# Redesigning a minibinder against an ArsR-type protein

A tryptophan, the very last residue of the target chain, sat at one edge of a site lined with both hydrophobic and charged side chains. The target was an HTH ArsR-type domain-containing protein from Actinomycetes, possibly one domain of it, and the binder was a 92-residue helical miniprotein. Every structure and binding effect here was computed, not measured.

Target: MLRTPTDETRLRILAWLKEPPAAADGVTADAVAERFSLPRPVAVTHLRLLEATGMLRTSRSAGRVRYHRDDVRIAEVARMFEKGW

Starting binder: MELSEKELEELAEAIKAGDDRRFEKAVEKIFDRHAKKMSKALKKVLARKFLAKLKEFRKEQGEEAILSLVEELVKSIARQLKKVIKEFEKKQ

A model of the two together, with the target as the first chain:
Amino acid sequence: MLRTPTDETRLRILAWLKEPPAAADGVTADAVAERFSLPRPVAVTHLRLLEATGMLRTSRSAGRVRYHRDDVRIAEVARMFEKGW
Amino acid sequence: MELSEKELEELAEAIKAGDDRRFEKAVEKIFDRHAKKMSKALKKVLARKFLAKLKEFRKEQGEEAILSLVEELVKSIARQLKKVIKEFEKKQ
Repeated sequence: MLRTPTDETRLRILAWLKEPPAAADGVTADAVAERFSLPRPVAVTHLRLLEATGMLRTSRSAGRVRYHRDDVRIAEVARMFEKGW
Repeated sequence: MELSEKELEELAEAIKAGDDRRFEKAVEKIFDRHAKKMSKALKKVLARKFLAKLKEFRKEQGEEAILSLVEELVKSIARQLKKVIKEFEKKQ
């Protein structure tokens, strides 16, 4: 089965969020839209899906929503996988 | 023992693609290289168990969790493969 463009885009967002400065600061939907040449609503959709899985968390500052990798949750879910061997 | 970068990458690509057969073959090839005395039947049984673990996780957490955690999943799988191979070798 071929992977859809939307699957690849979310993988690319996740990869970008591992790199400084995004890793430290998080990203806005506008930053994602600019980085990946996406309409802003599309960027928001990707980010909300990643947030819904628990892989991203948000913060709000000065009316801006920033998306961060949720390293605590990611580590927790990874431990669940490891524990069940 | 250490899994090669190519072995780790093949596990990662199979996981990202959702390709169960590719994943099973990746595990079998690791056993072929690192546990040469292991029977073909045992390699297949073990590969199916590793795949079942991944499929159970996918069912519980969803495909987006898989895609978000590929590196962590590969590390966990690699650790378990090393453990299984060490245990097999102790019995030889």

The binder met the target mainly through its third and fourth helices. Each candidate was made from, and compared with, the best design so far. Below, changed residues are the binder's, and the residues they touch are the target's.

## Phe57Lys/Glu64Gln/Leu73Lys

Phe57 lay against Val77 and Phe81, Leu73 against Phe81, and Glu64 formed a salt bridge with Arg10. One would expect this candidate to bind far more weakly, and it was dropped. No reliable pose emerged. Two charges against a hydrophobic patch were a plausible cause, though the changes were not separated.

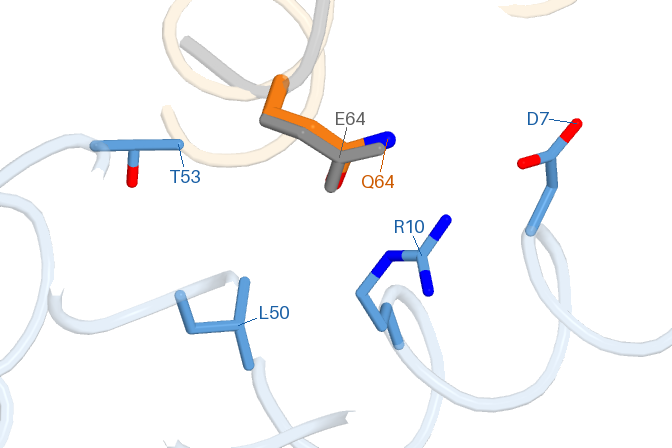
Glu64Gln overlaid on the earlier pose near target Asp7, Arg10 and Thr53, with the old side chain gray, the new one orange and target residues blue. Here and below, any dashes link polar atoms that lie close in one sampled model; only those that persist from model to model count as bonds in the text.

## Ser76Leu

Ser76 touched Phe81 and hydrogen-bonded to Glu82 and Trp85. Once leucine was in the sequence, predicted affinity was lower, so serine stayed. The binder could not be placed with confidence; presumably this spot needed a small hydrogen-bonding group.

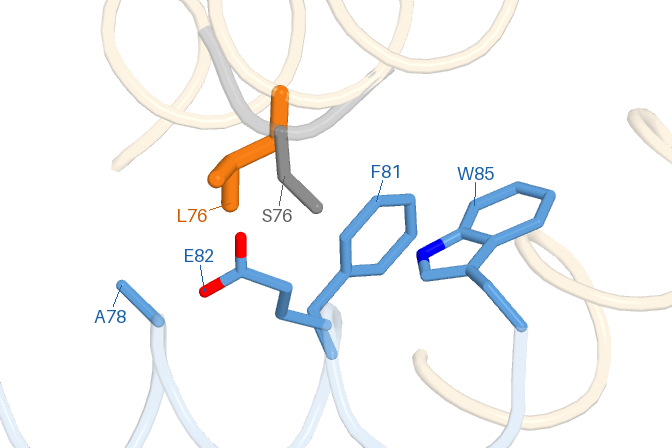
Ser76Leu beside target Ala78, Phe81, Glu82 and Trp85.

## Ala65Val

Ala65 had no steady partner. The valine variant probably bound far more strongly, by the prediction, and became the best design so far. Val65 only grazed Thr53 and Val77, while binder Ser76 and Arg79 gained packing against target Glu82. Filling a small gap may have seated the whole helix better.

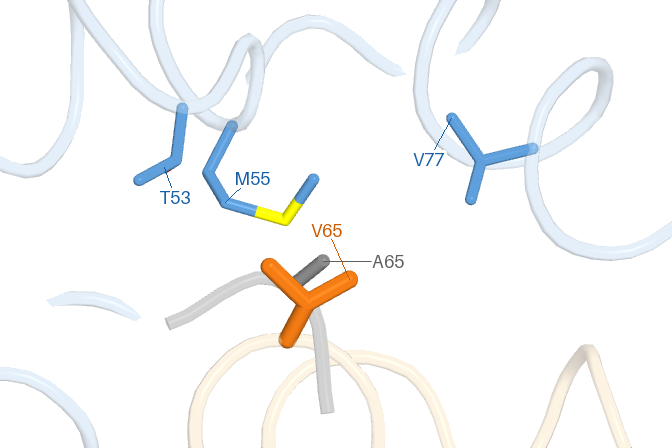
Ala65Val among target Thr53, Met55 and Val77.

## Lys49Trp/Phe57Leu/Ser68Ala

Lys49 brushed Trp85, Phe57 covered Val77, Met80 and Phe81, and Ser68 touched Met55. Much weaker binding was expected of this candidate, which was set aside. Trp49 and Leu57 both reached Trp85, but the pose shifted, and binder Lys53 lost its hold on target Phe81 and Lys83. The new tryptophan may have crowded that end.

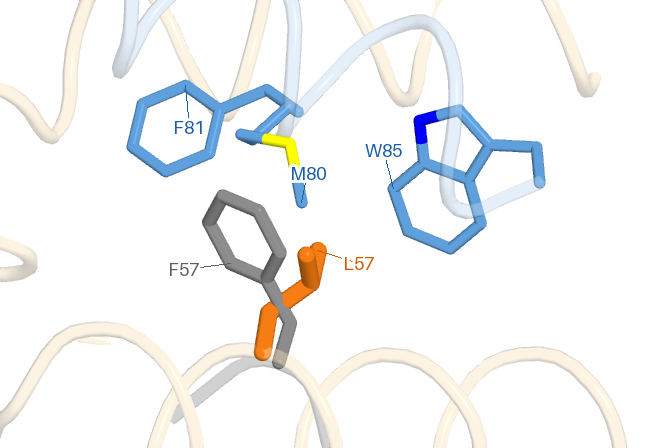
Phe57Leu near target Met80, Phe81 and Trp85, with the old binder overlaid on the new pose.

## Phe57Leu/Glu63Ala/Ser68Leu

Phe57 sat on the Phe81 patch, Glu63 had no regular contact, and Ser68 met only Met55. With these changes, computed affinity was about the same, and they were not kept. Leu68 reached Arg10, Leu11, Leu14, Leu50 and Met55, but Leu57 retained only Met80. Gains and losses perhaps cancelled.

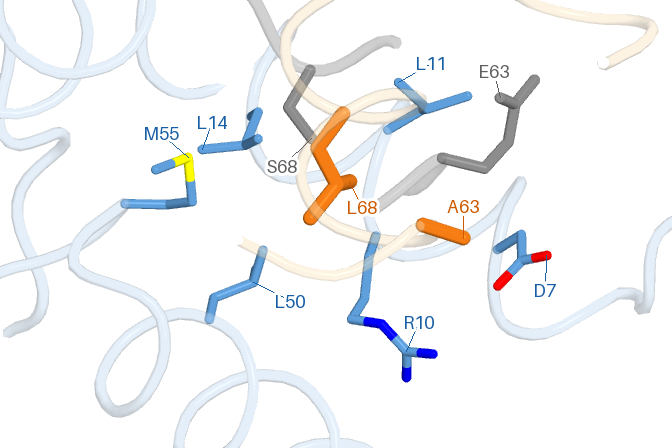
Ser68Leu and Glu63Ala, with target Arg10, Leu11, Leu14, Leu50 and Met55.

## Val65Tyr

Val65 rested lightly on Thr53 and Val77. The tyrosine variant was predicted to bind far less strongly, so valine remained. Tyr65 reached Met1, Met55 and Val77, but binder Ser68 left target Met55 and binder Glu71 lost its salt bridge to target Lys18. The ring was likely too large for the gap.

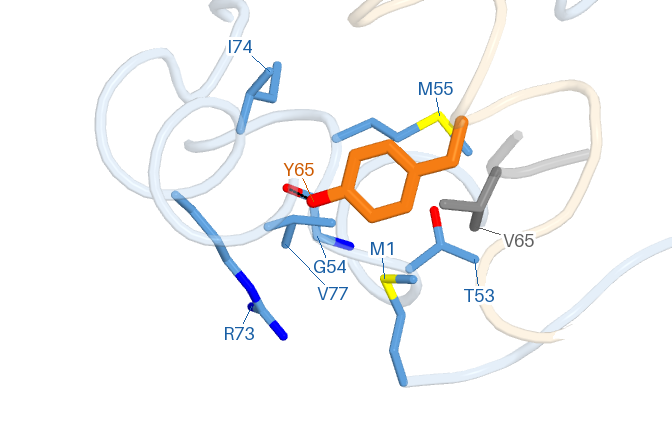
Val65Tyr with target Met1, Thr53, Met55 and Val77.

## Lys53Met/Leu69Val/Ile77Gln

Lys53 lay along Phe81 and Trp85 and hydrogen-bonded to the Lys83 backbone; Leu69 touched Ile74 and Val77, and Ile77 touched Phe81. One would expect far weaker binding here, and the candidate was discarded. It gave no trustworthy pose. Losing the lysine's amine or putting an amide against Phe81 could each have contributed.

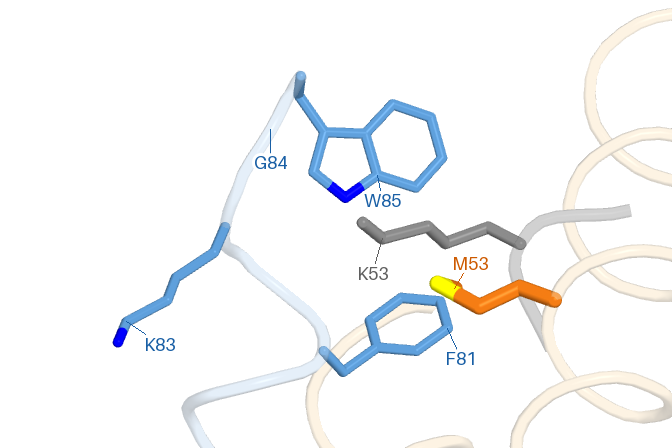
Lys53Met overlaid on the earlier pose, near target Phe81, Lys83 and Trp85.

## Leu54Tyr/Phe57Leu/Glu64His

Leu54 skimmed Phe81, Phe57 spanned Val77, Met80 and Phe81, and Glu64 paired with Arg10. With all three replaced, modelled affinity fell, and none was kept. Tyr54 added no real contact, Leu57 missed Val77, and His64 gave up the salt bridge, so nothing seemed to repay the losses.

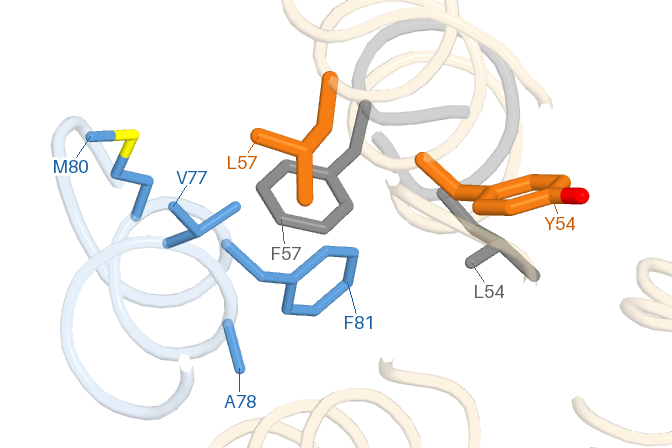
Phe57Leu and Leu54Tyr beside target Val77, Met80 and Phe81.

## Arg79Gln

Binder Arg79 formed a salt bridge with Glu82 but also sat near the target's own Arg79. The glutamine variant was predicted to bind about as strongly and was not adopted. Gln79 hardly reached Glu82; attraction and repulsion had perhaps disappeared together.

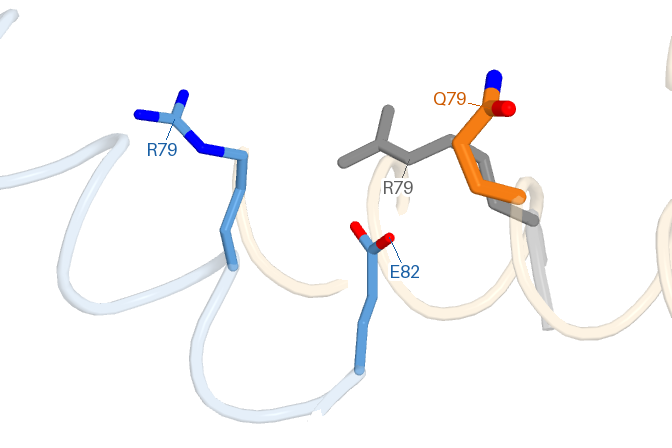
Arg79Gln facing target Arg79 and Glu82.

## Leu73Met

Leu73 pressed against Phe81. Weaker binding was expected with methionine, so leucine stayed. Met73 still met Phe81, but the pose moved and binder Ser76 lost its hydrogen bond to the backbone of target Ala78. Leucine's branched shape may have held the helix in place better than a flexible chain.

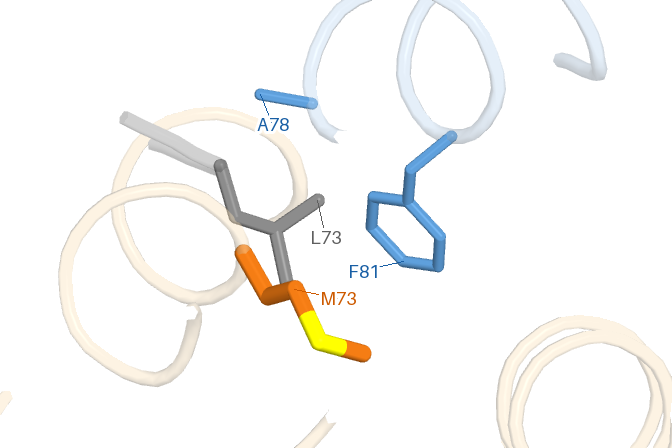
Leu73Met with target Ala78 and Phe81.

## Phe57Leu/Ser68Leu/Leu69Thr

Phe57 covered Val77, Met80 and Phe81, Ser68 touched Met55, and Leu69 met Ile74 and Val77. Once these changes were in, predicted affinity was higher, and this became the best design so far. Leu68 nestled among Thr6, Leu14, Leu50, Thr53 and Met55, Thr69 added Met55, and binder Gln61 gained a hydrogen bond to target Arg73. The same two leucines had been neutral alongside Glu63Ala, hinting that the smaller Thr69 let them settle, though no change was tested alone.

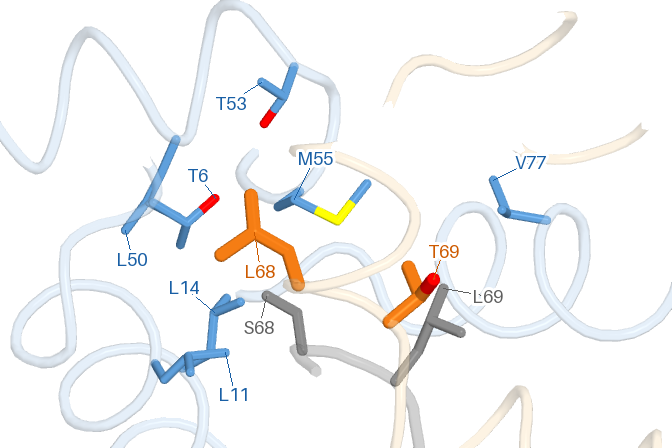
Ser68Leu and Leu69Thr among target Leu14, Leu50, Thr53, Met55 and Val77.

## Lys53Arg

Lys53 still packed against Phe81 and Trp85 and bonded to the Lys83 backbone. The arginine variant probably bound less strongly, as modelled, and was dropped. Arg53 kept both rings but bonded to the Met80 and Phe81 backbone instead, suggesting that geometry mattered beyond charge.

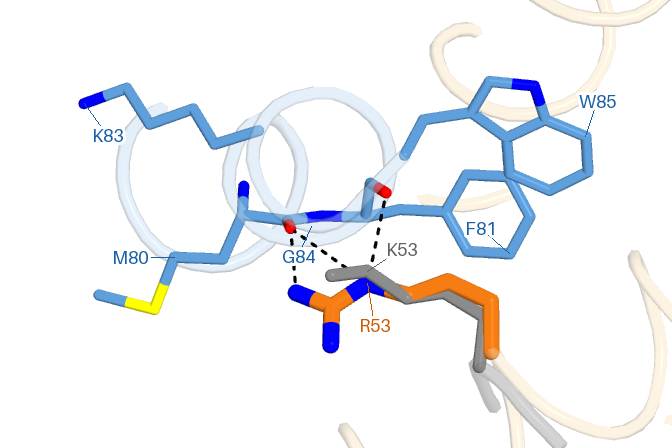
Lys53Arg with target Met80, Phe81, Lys83 and Trp85.

## Glu63Gln

Glu63 made no lasting contact. One would expect the glutamine variant to bind about as tightly, and glutamate was retained. Gln63 found no partner either, as would suit a position facing solvent.

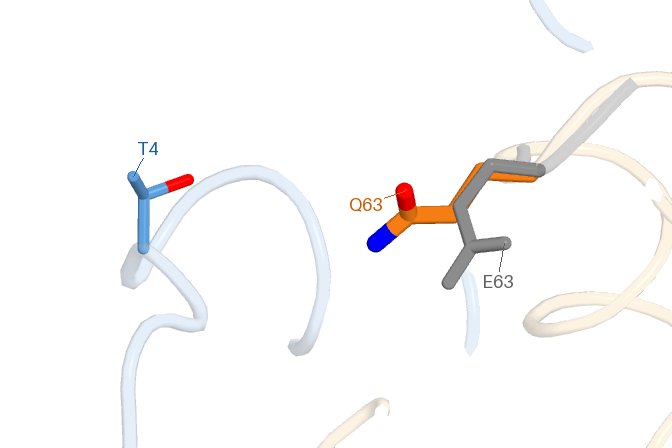
Glu63Gln and target Thr4.

## Glu64Asp

Glu64 paired with Arg10 and touched Thr53. With aspartate, computed affinity was essentially unchanged, so nothing was carried forward. The shorter Asp64 lost the salt bridge and only brushed Thr4 and Thr6, implying that this ion pair contributed little.

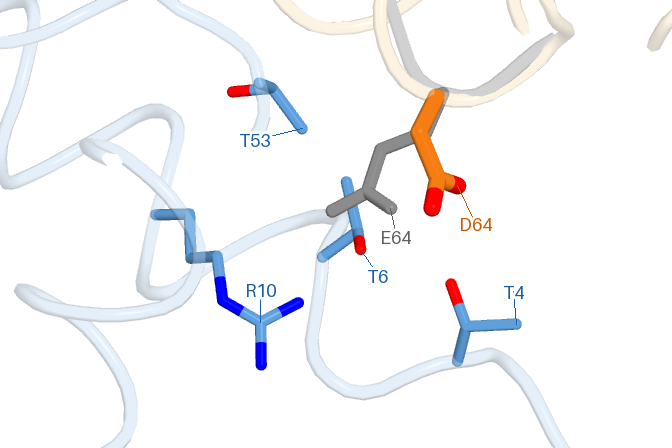
Glu64Asp near target Thr4, Thr6, Arg10 and Thr53.

## Leu67Ala

Leu67 leaned on Thr6. The alanine variant was predicted to bind more strongly and became the best design so far. Ala67 touched both Pro5 and Thr6, so trimming the side chain may have let the target's N-terminal loop lie closer.

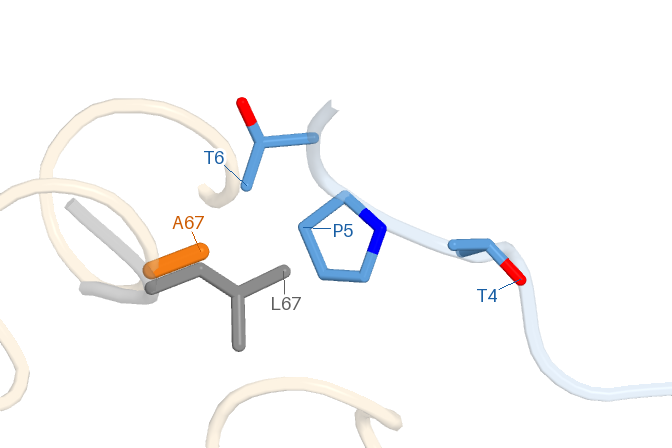
Leu67Ala beside target Thr4, Pro5 and Thr6.

## Glu71Trp/Glu72His/Lys83Asp

Glu71 formed a salt bridge with Lys18, Glu72 lay against Ile74, and binder Lys83 just reached Glu82. Far weaker binding was expected, and the candidate was rejected. His72 kept Ile74, but Trp71 and Asp83 had no steady partners. Removing two acids near target Lys18 and Arg69, and adding one near target Glu82, plausibly spoiled the charge match.

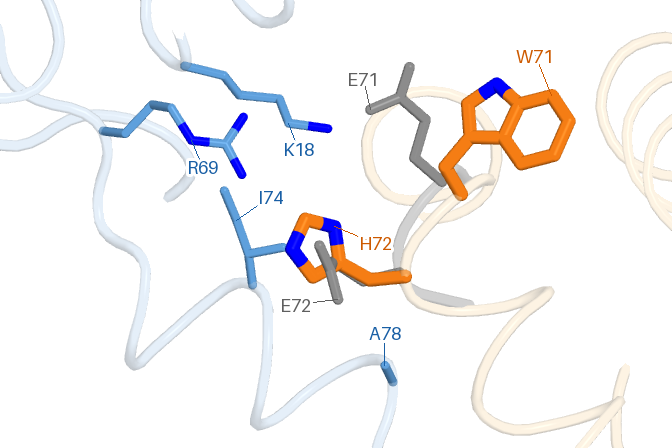
Glu72His and Glu71Trp with target Lys18, Arg69 and Ile74.

## Lys53Phe/Leu57Ser/Glu72Val

Lys53 held the target's tail, Leu57 covered Met80 and Phe81, and Glu72 touched Ile74. With these changes, predicted affinity was far lower, and they were not kept. No dependable pose was found. The lost backbone hydrogen bond and the uncovered hydrophobic patch were both reasonable suspects.

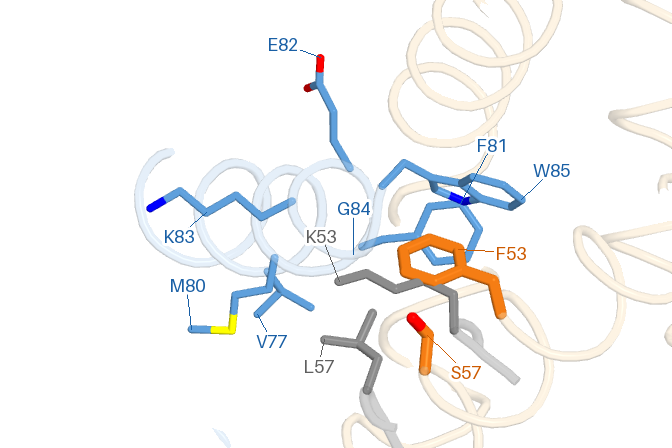
Lys53Phe and Leu57Ser near target Met80, Phe81, Lys83 and Trp85.

## The resulting design

The best design overall carried Phe57Leu/Ala65Val/Leu67Ala/Ser68Leu/Leu69Thr. It was predicted to bind far more strongly than the start, through a confidently modelled interface.

Final binder: MELSEKELEELAEAIKAGDDRRFEKAVEKIFDRHAKKMSKALKKVLARKFLAKLKELRKEQGEEVIALTVEELVKSIARQLKKVIKEFEKKQ

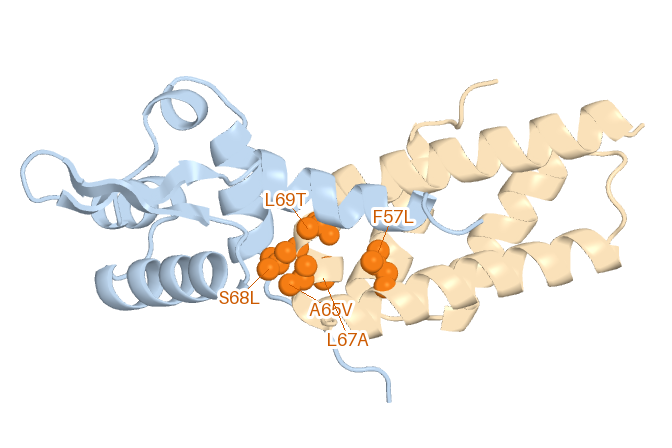
The final complex, target pale blue and binder pale orange, with side chains that differ from the start as orange spheres.

## What this target wants

The predictions favored covering two hydrophobic regions. Around target Met80, Phe81 and Trp85, that meant binder Phe50, Leu57, Leu73 and Ile77, along with lysine at 53 and serine at 76 to hydrogen-bond to the target's backbone. Around target Leu14, Leu50, Met55 and Val77, it meant a close fit: valine at binder position 65, leucine at 68 with threonine at 69 (supported only in combination with Leu57), and alanine at 67 beside the N-terminal loop.

At the rim, binder positions 63, 64 and 79 each tolerated a conservative polar change, while the acids at 71 and 72 seemed worth keeping. The predictions argued against bulky residues at 65 and 76, and even against arginine at 53 or methionine at 73. Charged or polar replacements facing target Phe81 also looked best avoided, though they were only tried alongside other changes.